Designing an antibody Fv against ribonuclease P protein component 4

One loop cysteine marked this site on archaeal ribonuclease P protein component 4, lying where two loops of the starting antibody met the target. Every structure and change in binding described here was computed, and none was measured.

Target sequence: MQRDSNRKIALERIELLFELAKKSENKLSDRYVYLARKISMRYNLKFPKSLKQRFCHHCYIYFKPERVTVRISTKNKAVEYTCSECDKVTRYGYQRKKNNT

Starting design: VH: QITLKESGPTLVKPTQTLTLTCTFSGFFFEGRPIGISWIRQPPGKALEWLASIESDDDKYNNPSLKSRLTVTKDTSKNQVVLTMTNMDPVDTATYYCARYWVFDGKPEPFRIWGQGTLVTVSS VL: DIQMTQSPSSLSTSVGDRVTITCRASQDISNRLAWYQQKPGKAPKLLIYAASSLKSGVASRFSGSGSGTDFTFTISSLQPEDVATYFCQQYYTYSPTFGQGTKLEIK

This is the structural model for those sequences.
């Protein structure tokens, strides 16, 4: 029953929450990530890759520069995000943009 | 900064009920894989885990003390509360709250501790 | 209930010496073993988790090894600031238990 307009509005709210998270102190930034995750689950949305990379997928903190170490691993063919809060690593494969129609 | 701070009475009489509050700051608790435990240490003795509560409200009590212990939380106040009934002089200890992660359904070690509060139980 | 037996209960040694502390679990706990340092009047500080993984910011002279039931904690070269009591802890279950501690002193 979910309509495209409801999902579009939900995604816009998620994007706003991430903009607020960027500007906020750590505790409040982490609350905005929590709220965005709740919207995502309620509307069965996937986060865009750009937003997935902005928070820890193990402990759910928002990634400000001081909270994450980003390195390129040629061995794993991935960009690795190491969370300074929980020490867990999230890996993203580096794939070039595919042609779209 | 992430902090935990224990508060409550420093002196209780035998048979009384002890209520301790752990006030946490510097982190958001809801919807994250976080637990808070109460752990005590009698003077000069080993640490003893008492009880835990997790962000999803799962609770765990030390089986040897379980009938005496109640742990609750109020995330709107950033508080976890321990209640321990029928206090005895052997319960004299420093009481800590500590934070742990839960990953893959399994508890992690305590990375963040409060400073502790000494509770003396005597007549 | 998983018992943790720690040895020795106290140890007196010199600056620069290698320090070894052992911890035995009453059952197989895999690598779910942590080591803590505690100084007088202070809360414990986590040094090592997963038996051998050094927590970020902890000096490299600290190390741990073992799996199953037998675990070892080592300070490769004792420093004056390492005077403390050291504890092991199992976190294999939601009912964690601690060793009785090893009080480390300098001669």
């Amino acid at each position: 029953m979910q309509r495209d307009s409801n999902r579009k509005i939900a995604l816009e709210r998620i994007e706003l929450l991430f903009e607020l998270a960027k500007k906020s102190e750590n505790k409040l930034s982490d609350r905005y990530v929590y709220l965005a995750r709740k919207i995502s689950m309620r509307y069965n949305l996937k986060f865009p890759k750009s937003l997935k990379q902005r928070f820890c997928h193990h402990c759910y903190i928002y990634f400000k520069p001081e909270r994450v170490t980003v390195r390129i691993s040629t061995k794993n063919k991935a960009v690795e995000y190491t969370c300074s809060e929980c020490d867990k690593v999230t890996r993203y494969g580096y794939q070039r943009k595919k042609n779209n129609t | 900064q992430i902090t935990l701070k224990e508060s409550g009475p420093t002196l209780v009489k035998p048979t009384q009920t002890l209520t301790l509050t752990c006030t946490f700051s510097g982190f958001f608790f809801e919807g994250r894989p976080i637990g808070i435990s109460w752990i005590r240490q009698p003077p000069g003795k080993a640490l003893e885990w008492l009880a835990s509560i997790e962000s999803d409200d799962d609770k765990y009590n030390n089986p040897s003390l379980k009938s005496r212990l109640t742990v609750t939380k109020d995330t709107s106040k950033n508080q976890v509360v321990l209640t321990m009934t029928n206090m005895d002089p052997v319960d004299t200890a420093t009481y800590y709250c500590a934070r742990y992660w839960v990953f893959d359904g399994k508890p992690e070690p305590f990375r963040i501790w409060g400073q502790g509060t000494l509770v003396t139980v005597s007549s | 209930d998983i018992q943790m037996t720690q040895s020795p209960s106290s140890l007196s040694t010199s600056v620069g010496d290698r320090v070894t502390i052992t911890c035995r679990a009453s059952q197989d706990i895999s690598n779910r073993l942590a080591w803590y340092q505690q100084k007088p009047g202070k809360a414990p500080k986590l040094l090592i988790y997963a038996a051998s993984s050094l927590k970020s910011g902890v000096a490299s002279r600290f190390s741990g090894s073992g799996s199953g039931t037998d675990f070892t904690f080592t300070i490769s070269s004792l420093q004056p600031e390492d005077v403390a009591t050291y504890f092991c802890q199992q976190y294999y279950t939601y009912s964690p238990t601690f060793g009785q501690g090893t009080k480390l002193e300098i001669k």

Numbering runs sequentially along each chain. Antibody residues are marked VH or VL, and all others belong to the target.

In CDR-H1, VH Phe28, VH Glu30 and VH Gly31 faced a target helix carrying Asp30, Arg31 and Tyr34, while VH Arg32 and VH Pro33 met the loop cysteine, Cys59. In CDR-H3, VH Trp101 and VH Phe103 covered the area around Cys59 and Cys86, and VH Arg99 and VH Arg111 formed salt bridges with Glu85 and Asp87, respectively. Each mutant was made from, and compared with, the best design so far, called the parent.

1. VH Gly31 to Asn ranked far worse. The glycine backbone had made a hydrogen bond to target Arg37. The mutant could not be placed reliably on the target, so its contacts offer no explanation for the drop.

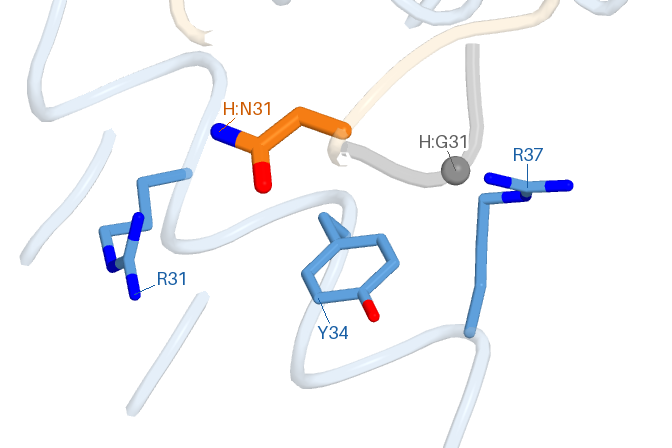
VH Gly31 to Asn, with the old residue in gray, the new one in orange, and target Arg31, Tyr34 and Arg37 in blue. These views use one predicted model apiece and draw its polar contacts as dashes; the discussion ignores those that don't recur across predictions.

2. VH Arg32 to Asp was expected to give a much weaker binder. The arginine had hydrogen-bonded to the backbone of target Cys59, and the mutant's binding geometry was uncertain. A short, negative side chain probably could not replace that donor, and nearby target acids may have repelled it.

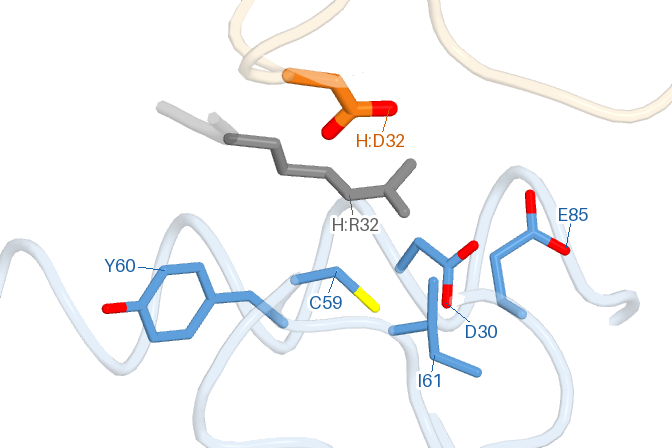
VH Arg32 to Asp, shown with target Asp30, Cys59, Tyr60, Ile61 and Glu85.

3. VH Trp101 to His ranked better, and this mutant became the parent. Histidine kept the packing against target Glu85 and Cys86 but gave up Cys59, which VH Phe103 now reached. VH Arg111 also gained packing and a backbone hydrogen bond at Cys86. The smaller ring may have let its neighbours settle closer to the target.

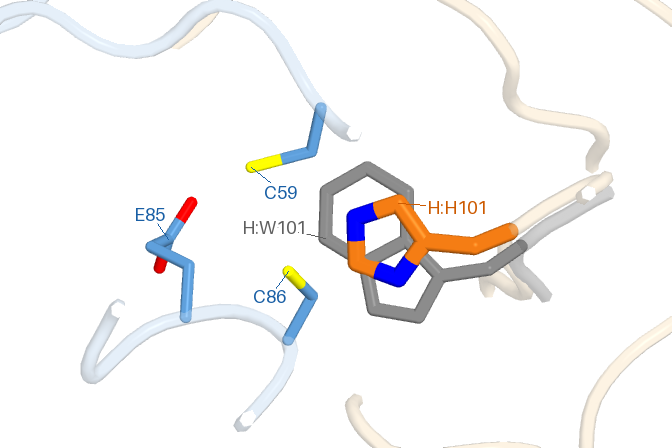
VH Trp101 to His, beside target Cys59, Glu85 and Cys86.

4. With VH Arg111 to Gly, the design ranked worse. Arginine had lain against target Cys86 and Asp87, hydrogen-bonding to the backbone of the first and pairing with the charge of the second. Glycine held no lasting contact, and a new salt bridge from VL Lys55 to Asp87 apparently did not compensate.

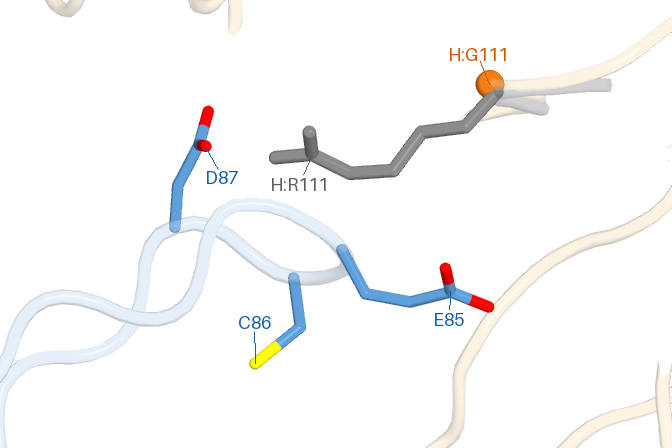
VH Arg111 to Gly, near target Glu85, Cys86 and Asp87.

5. A weaker binder was expected from VH Phe103 to Tyr. The ring still met target His58 and Lys88 but lost both Cys59 and Cys86, while VH Glu108 gained a salt bridge to Lys88. The added hydroxyl may have fitted poorly against the largely nonpolar cysteine side chains.

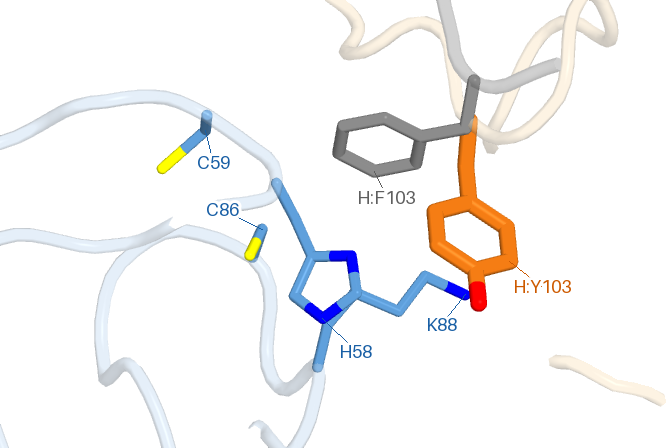
VH Phe103 to Tyr, among target His58, Cys59, Cys86 and Lys88.

6. VH Phe27 to Tyr ranked far below the parent. Either ring only grazed target Lys27, although VH Phe103 lost its contact with Cys59 in the mutant. An indirect effect on loop shape is possible, but the local contacts do not explain so large a drop.

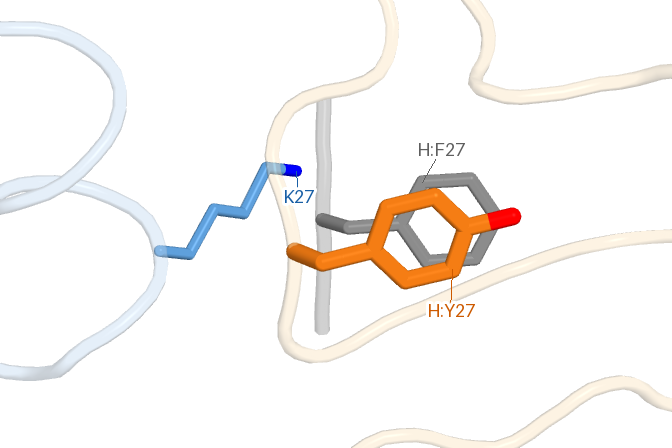
VH Phe27 to Tyr, shown with target Lys27.

7. Changing VH Arg111 to Lys was expected to make a much weaker binder. Lysine kept the hydrogen bond to the Cys86 backbone and the salt bridge to Asp87, and VH Asn78 gained a hydrogen bond to target Lys27. The packing against Cys86 and Asp87 disappeared, however, suggesting that arginine's flat guanidinium group supplied a fit that charge alone could not.

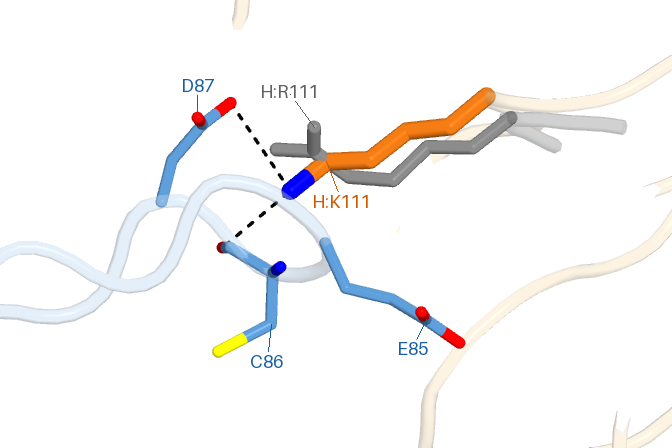
VH Arg111 to Lys, beside target Glu85, Cys86 and Asp87.

8. The VH Pro33 to Lys mutant ranked worse. Proline had rested against target Cys59 and Tyr60, whereas lysine found no consistent partner, and the backbone hydrogen bond from VH Gly31 to Arg37 was lost too. Proline's ring restricts the backbone, so it may have both shaped the loop and provided a contact surface.

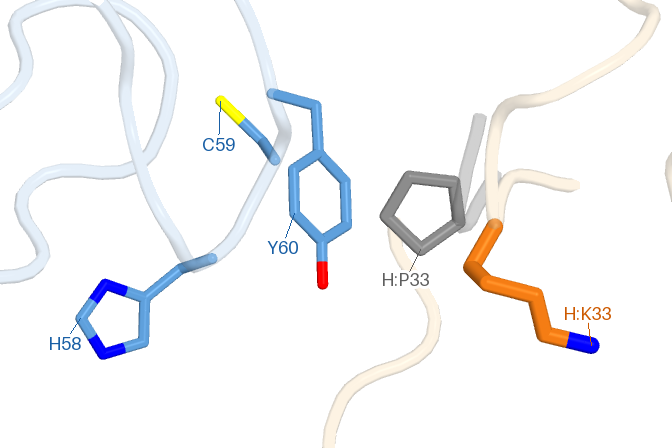
VH Pro33 to Lys, near target His58, Cys59 and Tyr60.

9. VH Arg111 to Asn ranked far worse. All of the arginine's contacts with target Cys86 and Asp87 gave way to a faint touch on Glu85. Asparagine is neutral and was probably too short to do the same job. New links from VH Asn78 to Lys27 and from VL Lys55 to Asp87 did not rescue the mutant.

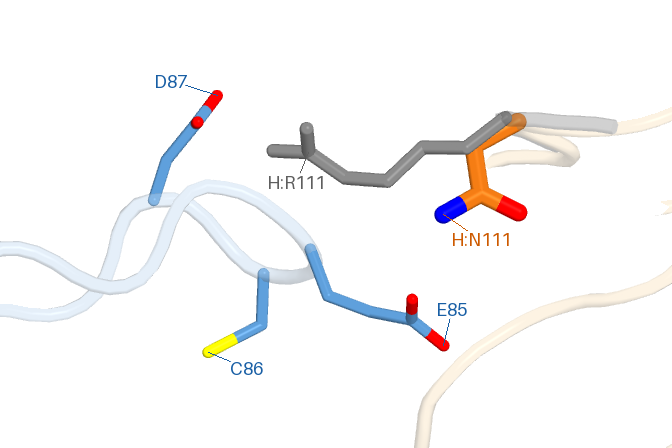
VH Arg111 to Asn, with target Glu85, Cys86 and Asp87.

10. After VH Glu30 to Gly, the design was expected to be a weaker binder. Glutamate had formed a salt bridge with target Arg31 and leaned on Tyr34. Glycine merely brushed the tyrosine, so the substitution probably cost part of the hold on the helix.

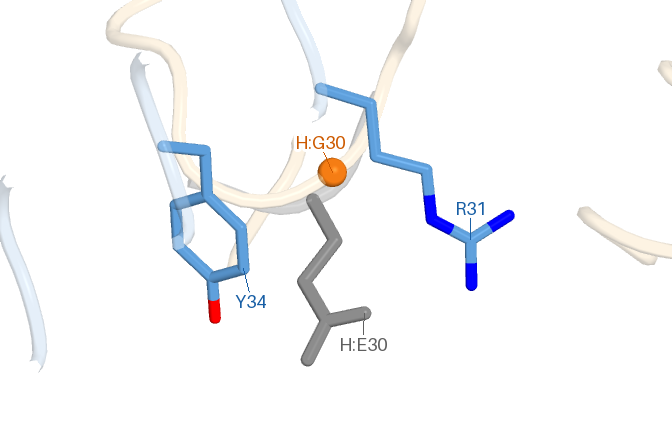
VH Glu30 to Gly, beside target Arg31 and Tyr34.

11. VH Phe28 to Ser ranked worse than the parent. The phenyl ring had lain against target Arg31, while serine made only a marginal contact with Lys27. Aromatic rings can pack well along an arginine side chain, and a small polar residue probably offered too little surface.

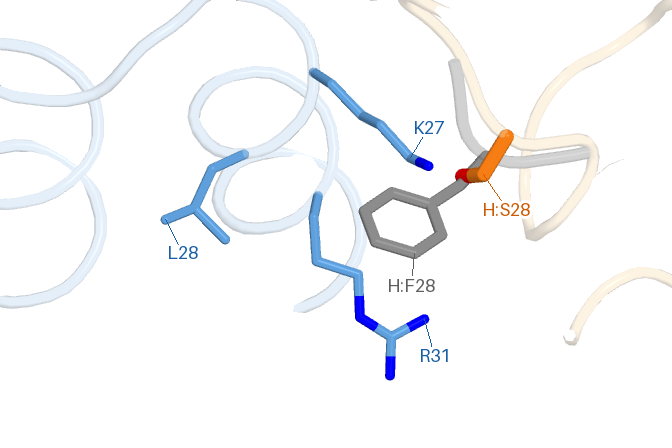
VH Phe28 to Ser, near target Lys27, Leu28 and Arg31.

12. VH Glu30 to Tyr left the ranking about the same and was not kept. The salt bridge to target Arg31 disappeared, but packing against Tyr34 remained. Set beside the glycine mutant, this suggests that covering Tyr34 mattered more than carrying a negative charge.

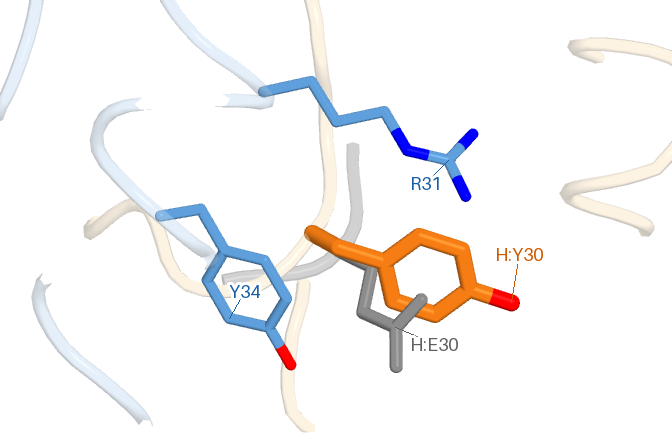
VH Glu30 to Tyr, shown with target Arg31 and Tyr34.

13. The VH Gly31 to Ser mutant ranked roughly level with the parent, which was retained. In place of the backbone hydrogen bond to target Arg37, serine hydrogen-bonded to Arg31 and packed against Tyr34. VH Arg32 also gained a salt bridge to target Asp30. The gains and the loss appear to have balanced.

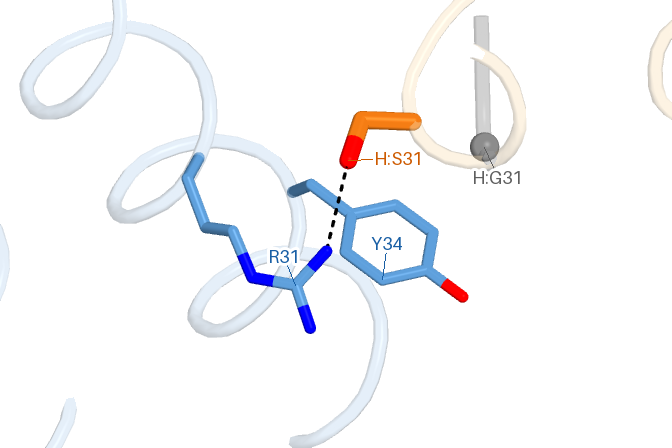
VH Gly31 to Ser, near target Arg31 and Tyr34.

14. VH Gly31 to Val was expected to give a stronger binder, and it joined VH His101 in the new parent. Valine traded the Arg37 hydrogen bond for packing against target Arg31 and Tyr34. VH Arg32 gained a salt bridge to Asp30, though it also approached the like charge of Arg67. Since the serine mutant had that bridge without improving, valine's compact, nonpolar fit against the helix is the likelier source of the gain.

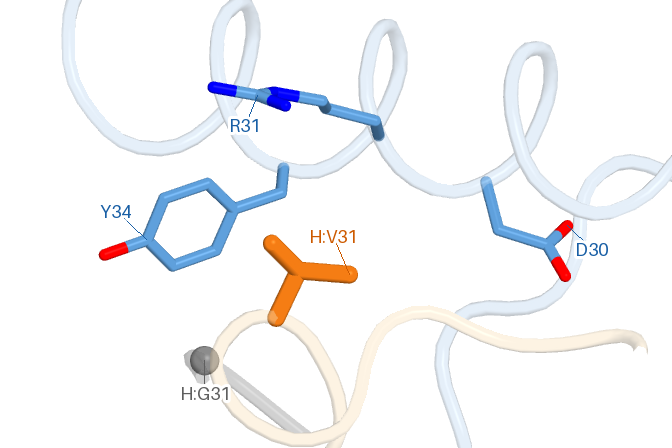
VH Gly31 to Val, beside target Asp30, Arg31 and Tyr34.

15. VH Gly26 to Leu ranked worse. Both residues scarcely reached target Lys27, so the contacts leave the result unexplained. Glycine permits backbone angles that leucine disfavors, which may have mattered at the start of this loop.

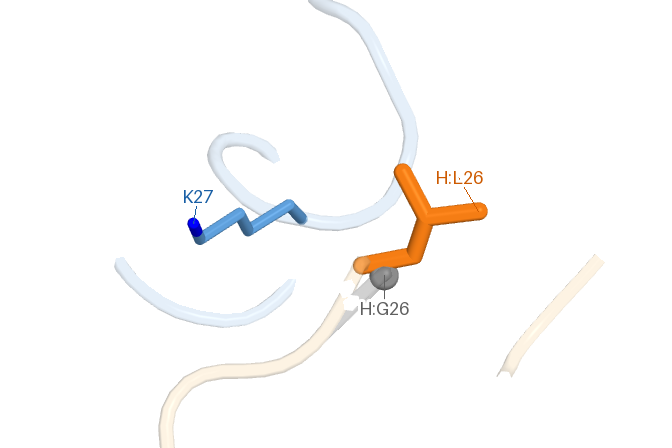
VH Gly26 to Leu, with target Lys27.

16. A much weaker binder was expected from VH Pro33 to Ala. Alanine did not maintain proline's packing against target Cys59 and Tyr60. In addition, VH Val31 lost its contact with Arg31, and VH His101 shifted from Cys86 to Glu85. As with lysine, the effects spread beyond the substituted position, consistent with proline organizing its surroundings.

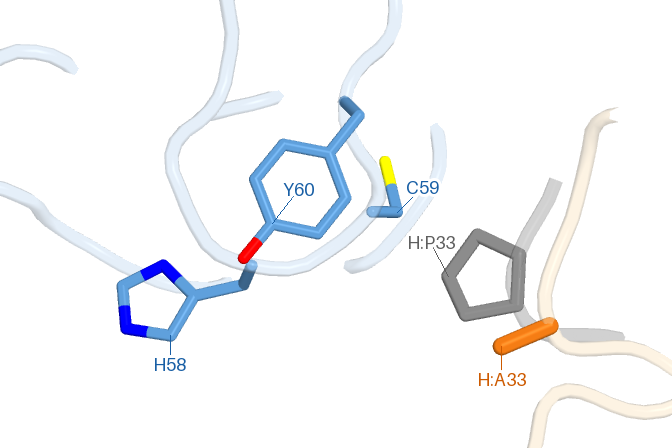
VH Pro33 to Ala, beside target His58, Cys59 and Tyr60.

17. With VH His101 to Thr, the design ranked far worse. In this parent, histidine packed against both Cys59 and Cys86, whereas threonine only skimmed Cys59. VH Pro33 lost Cys59, VH Arg32 left Asp30 and Arg67 for Ile61, and VH Glu108 gained a salt bridge to Lys88. Threonine was probably too small to fill the space over the cysteines.

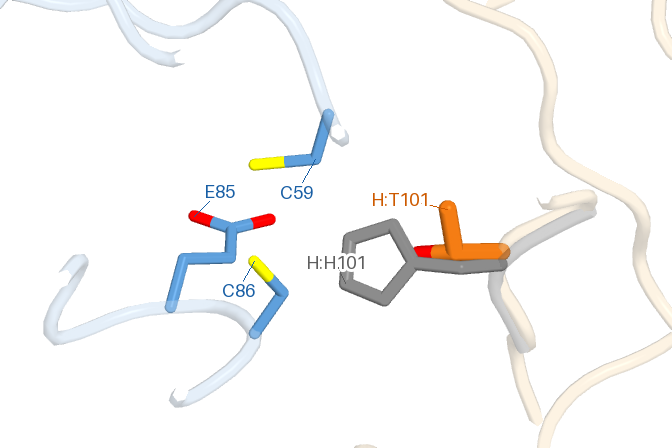
VH His101 to Thr, near target Cys59, Glu85 and Cys86.

18. VH Phe28 to Val was expected to yield a weaker binder. Phenylalanine had spanned target Lys27, Leu28 and Arg31 in this parent, but valine reached only Lys27. VH Val31 lost Arg31 and VH His101 lost Cys59, although VH Arg111 gained packing against Asp87 and VH Arg32 was no longer close to Arg67. Nonpolar character without the ring's reach seemed insufficient.

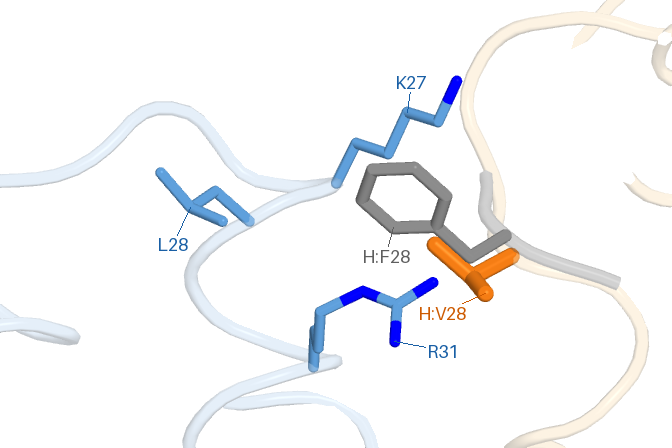
VH Phe28 to Val, shown with target Lys27, Leu28 and Arg31.

The best design overall carried two substitutions, VH Trp101 to His and VH Gly31 to Val. It ranked far better than the starting design, and its interface was predicted with moderate confidence.

Final design: VH: QITLKESGPTLVKPTQTLTLTCTFSGFFFEVRPIGISWIRQPPGKALEWLASIESDDDKYNNPSLKSRLTVTKDTSKNQVVLTMTNMDPVDTATYYCARYHVFDGKPEPFRIWGQGTLVTVSS VL: DIQMTQSPSSLSTSVGDRVTITCRASQDISNRLAWYQQKPGKAPKLLIYAASSLKSGVASRFSGSGSGTDFTFTISSLQPEDVATYFCQQYYTYSPTFGQGTKLEIK

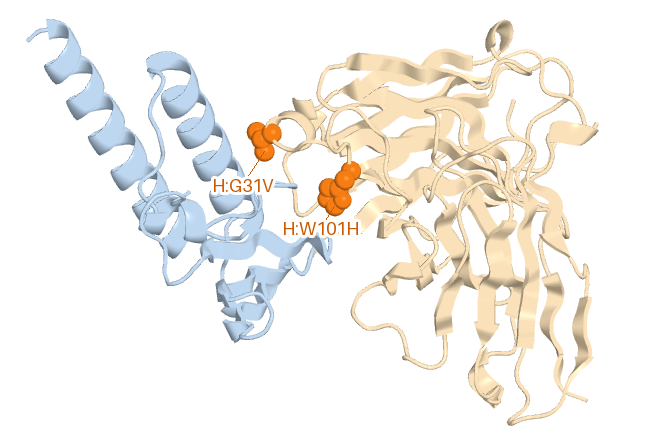
The whole final complex, with the target pale blue, the antibody pale orange, and the VH Val31 and VH His101 side chains as orange spheres.

The predictions favored close packing over target Cys59 and Cys86, with a modest ring at VH His101, a plain phenyl ring at VH Phe103 and a rigid VH Pro33. Along the target helix, they favored a large aromatic at VH Phe28, a compact nonpolar side chain at VH Val31, and a residue at VH position 30 long enough to cover Tyr34, either glutamate or tyrosine. Arginines met the target's acids: VH Arg111 at Asp87, and VH Arg32 at Asp30 and Glu85. VH Arg99 also paired with Glu85, and VL Tyr49 and VL Ser56 contacted Asp87, but these three were never varied.

The predictions disfavored trimming the packing residues to small side chains, reversing the charge of VH Arg32, placing asparagine at VH position 31, and replacing VH Gly26 with leucine. They also argued against seemingly conservative swaps, namely lysine for VH Arg111 and tyrosine for VH Phe27 or VH Phe103. At this site, side-chain shape appeared to matter even when charge or aromatic character was preserved.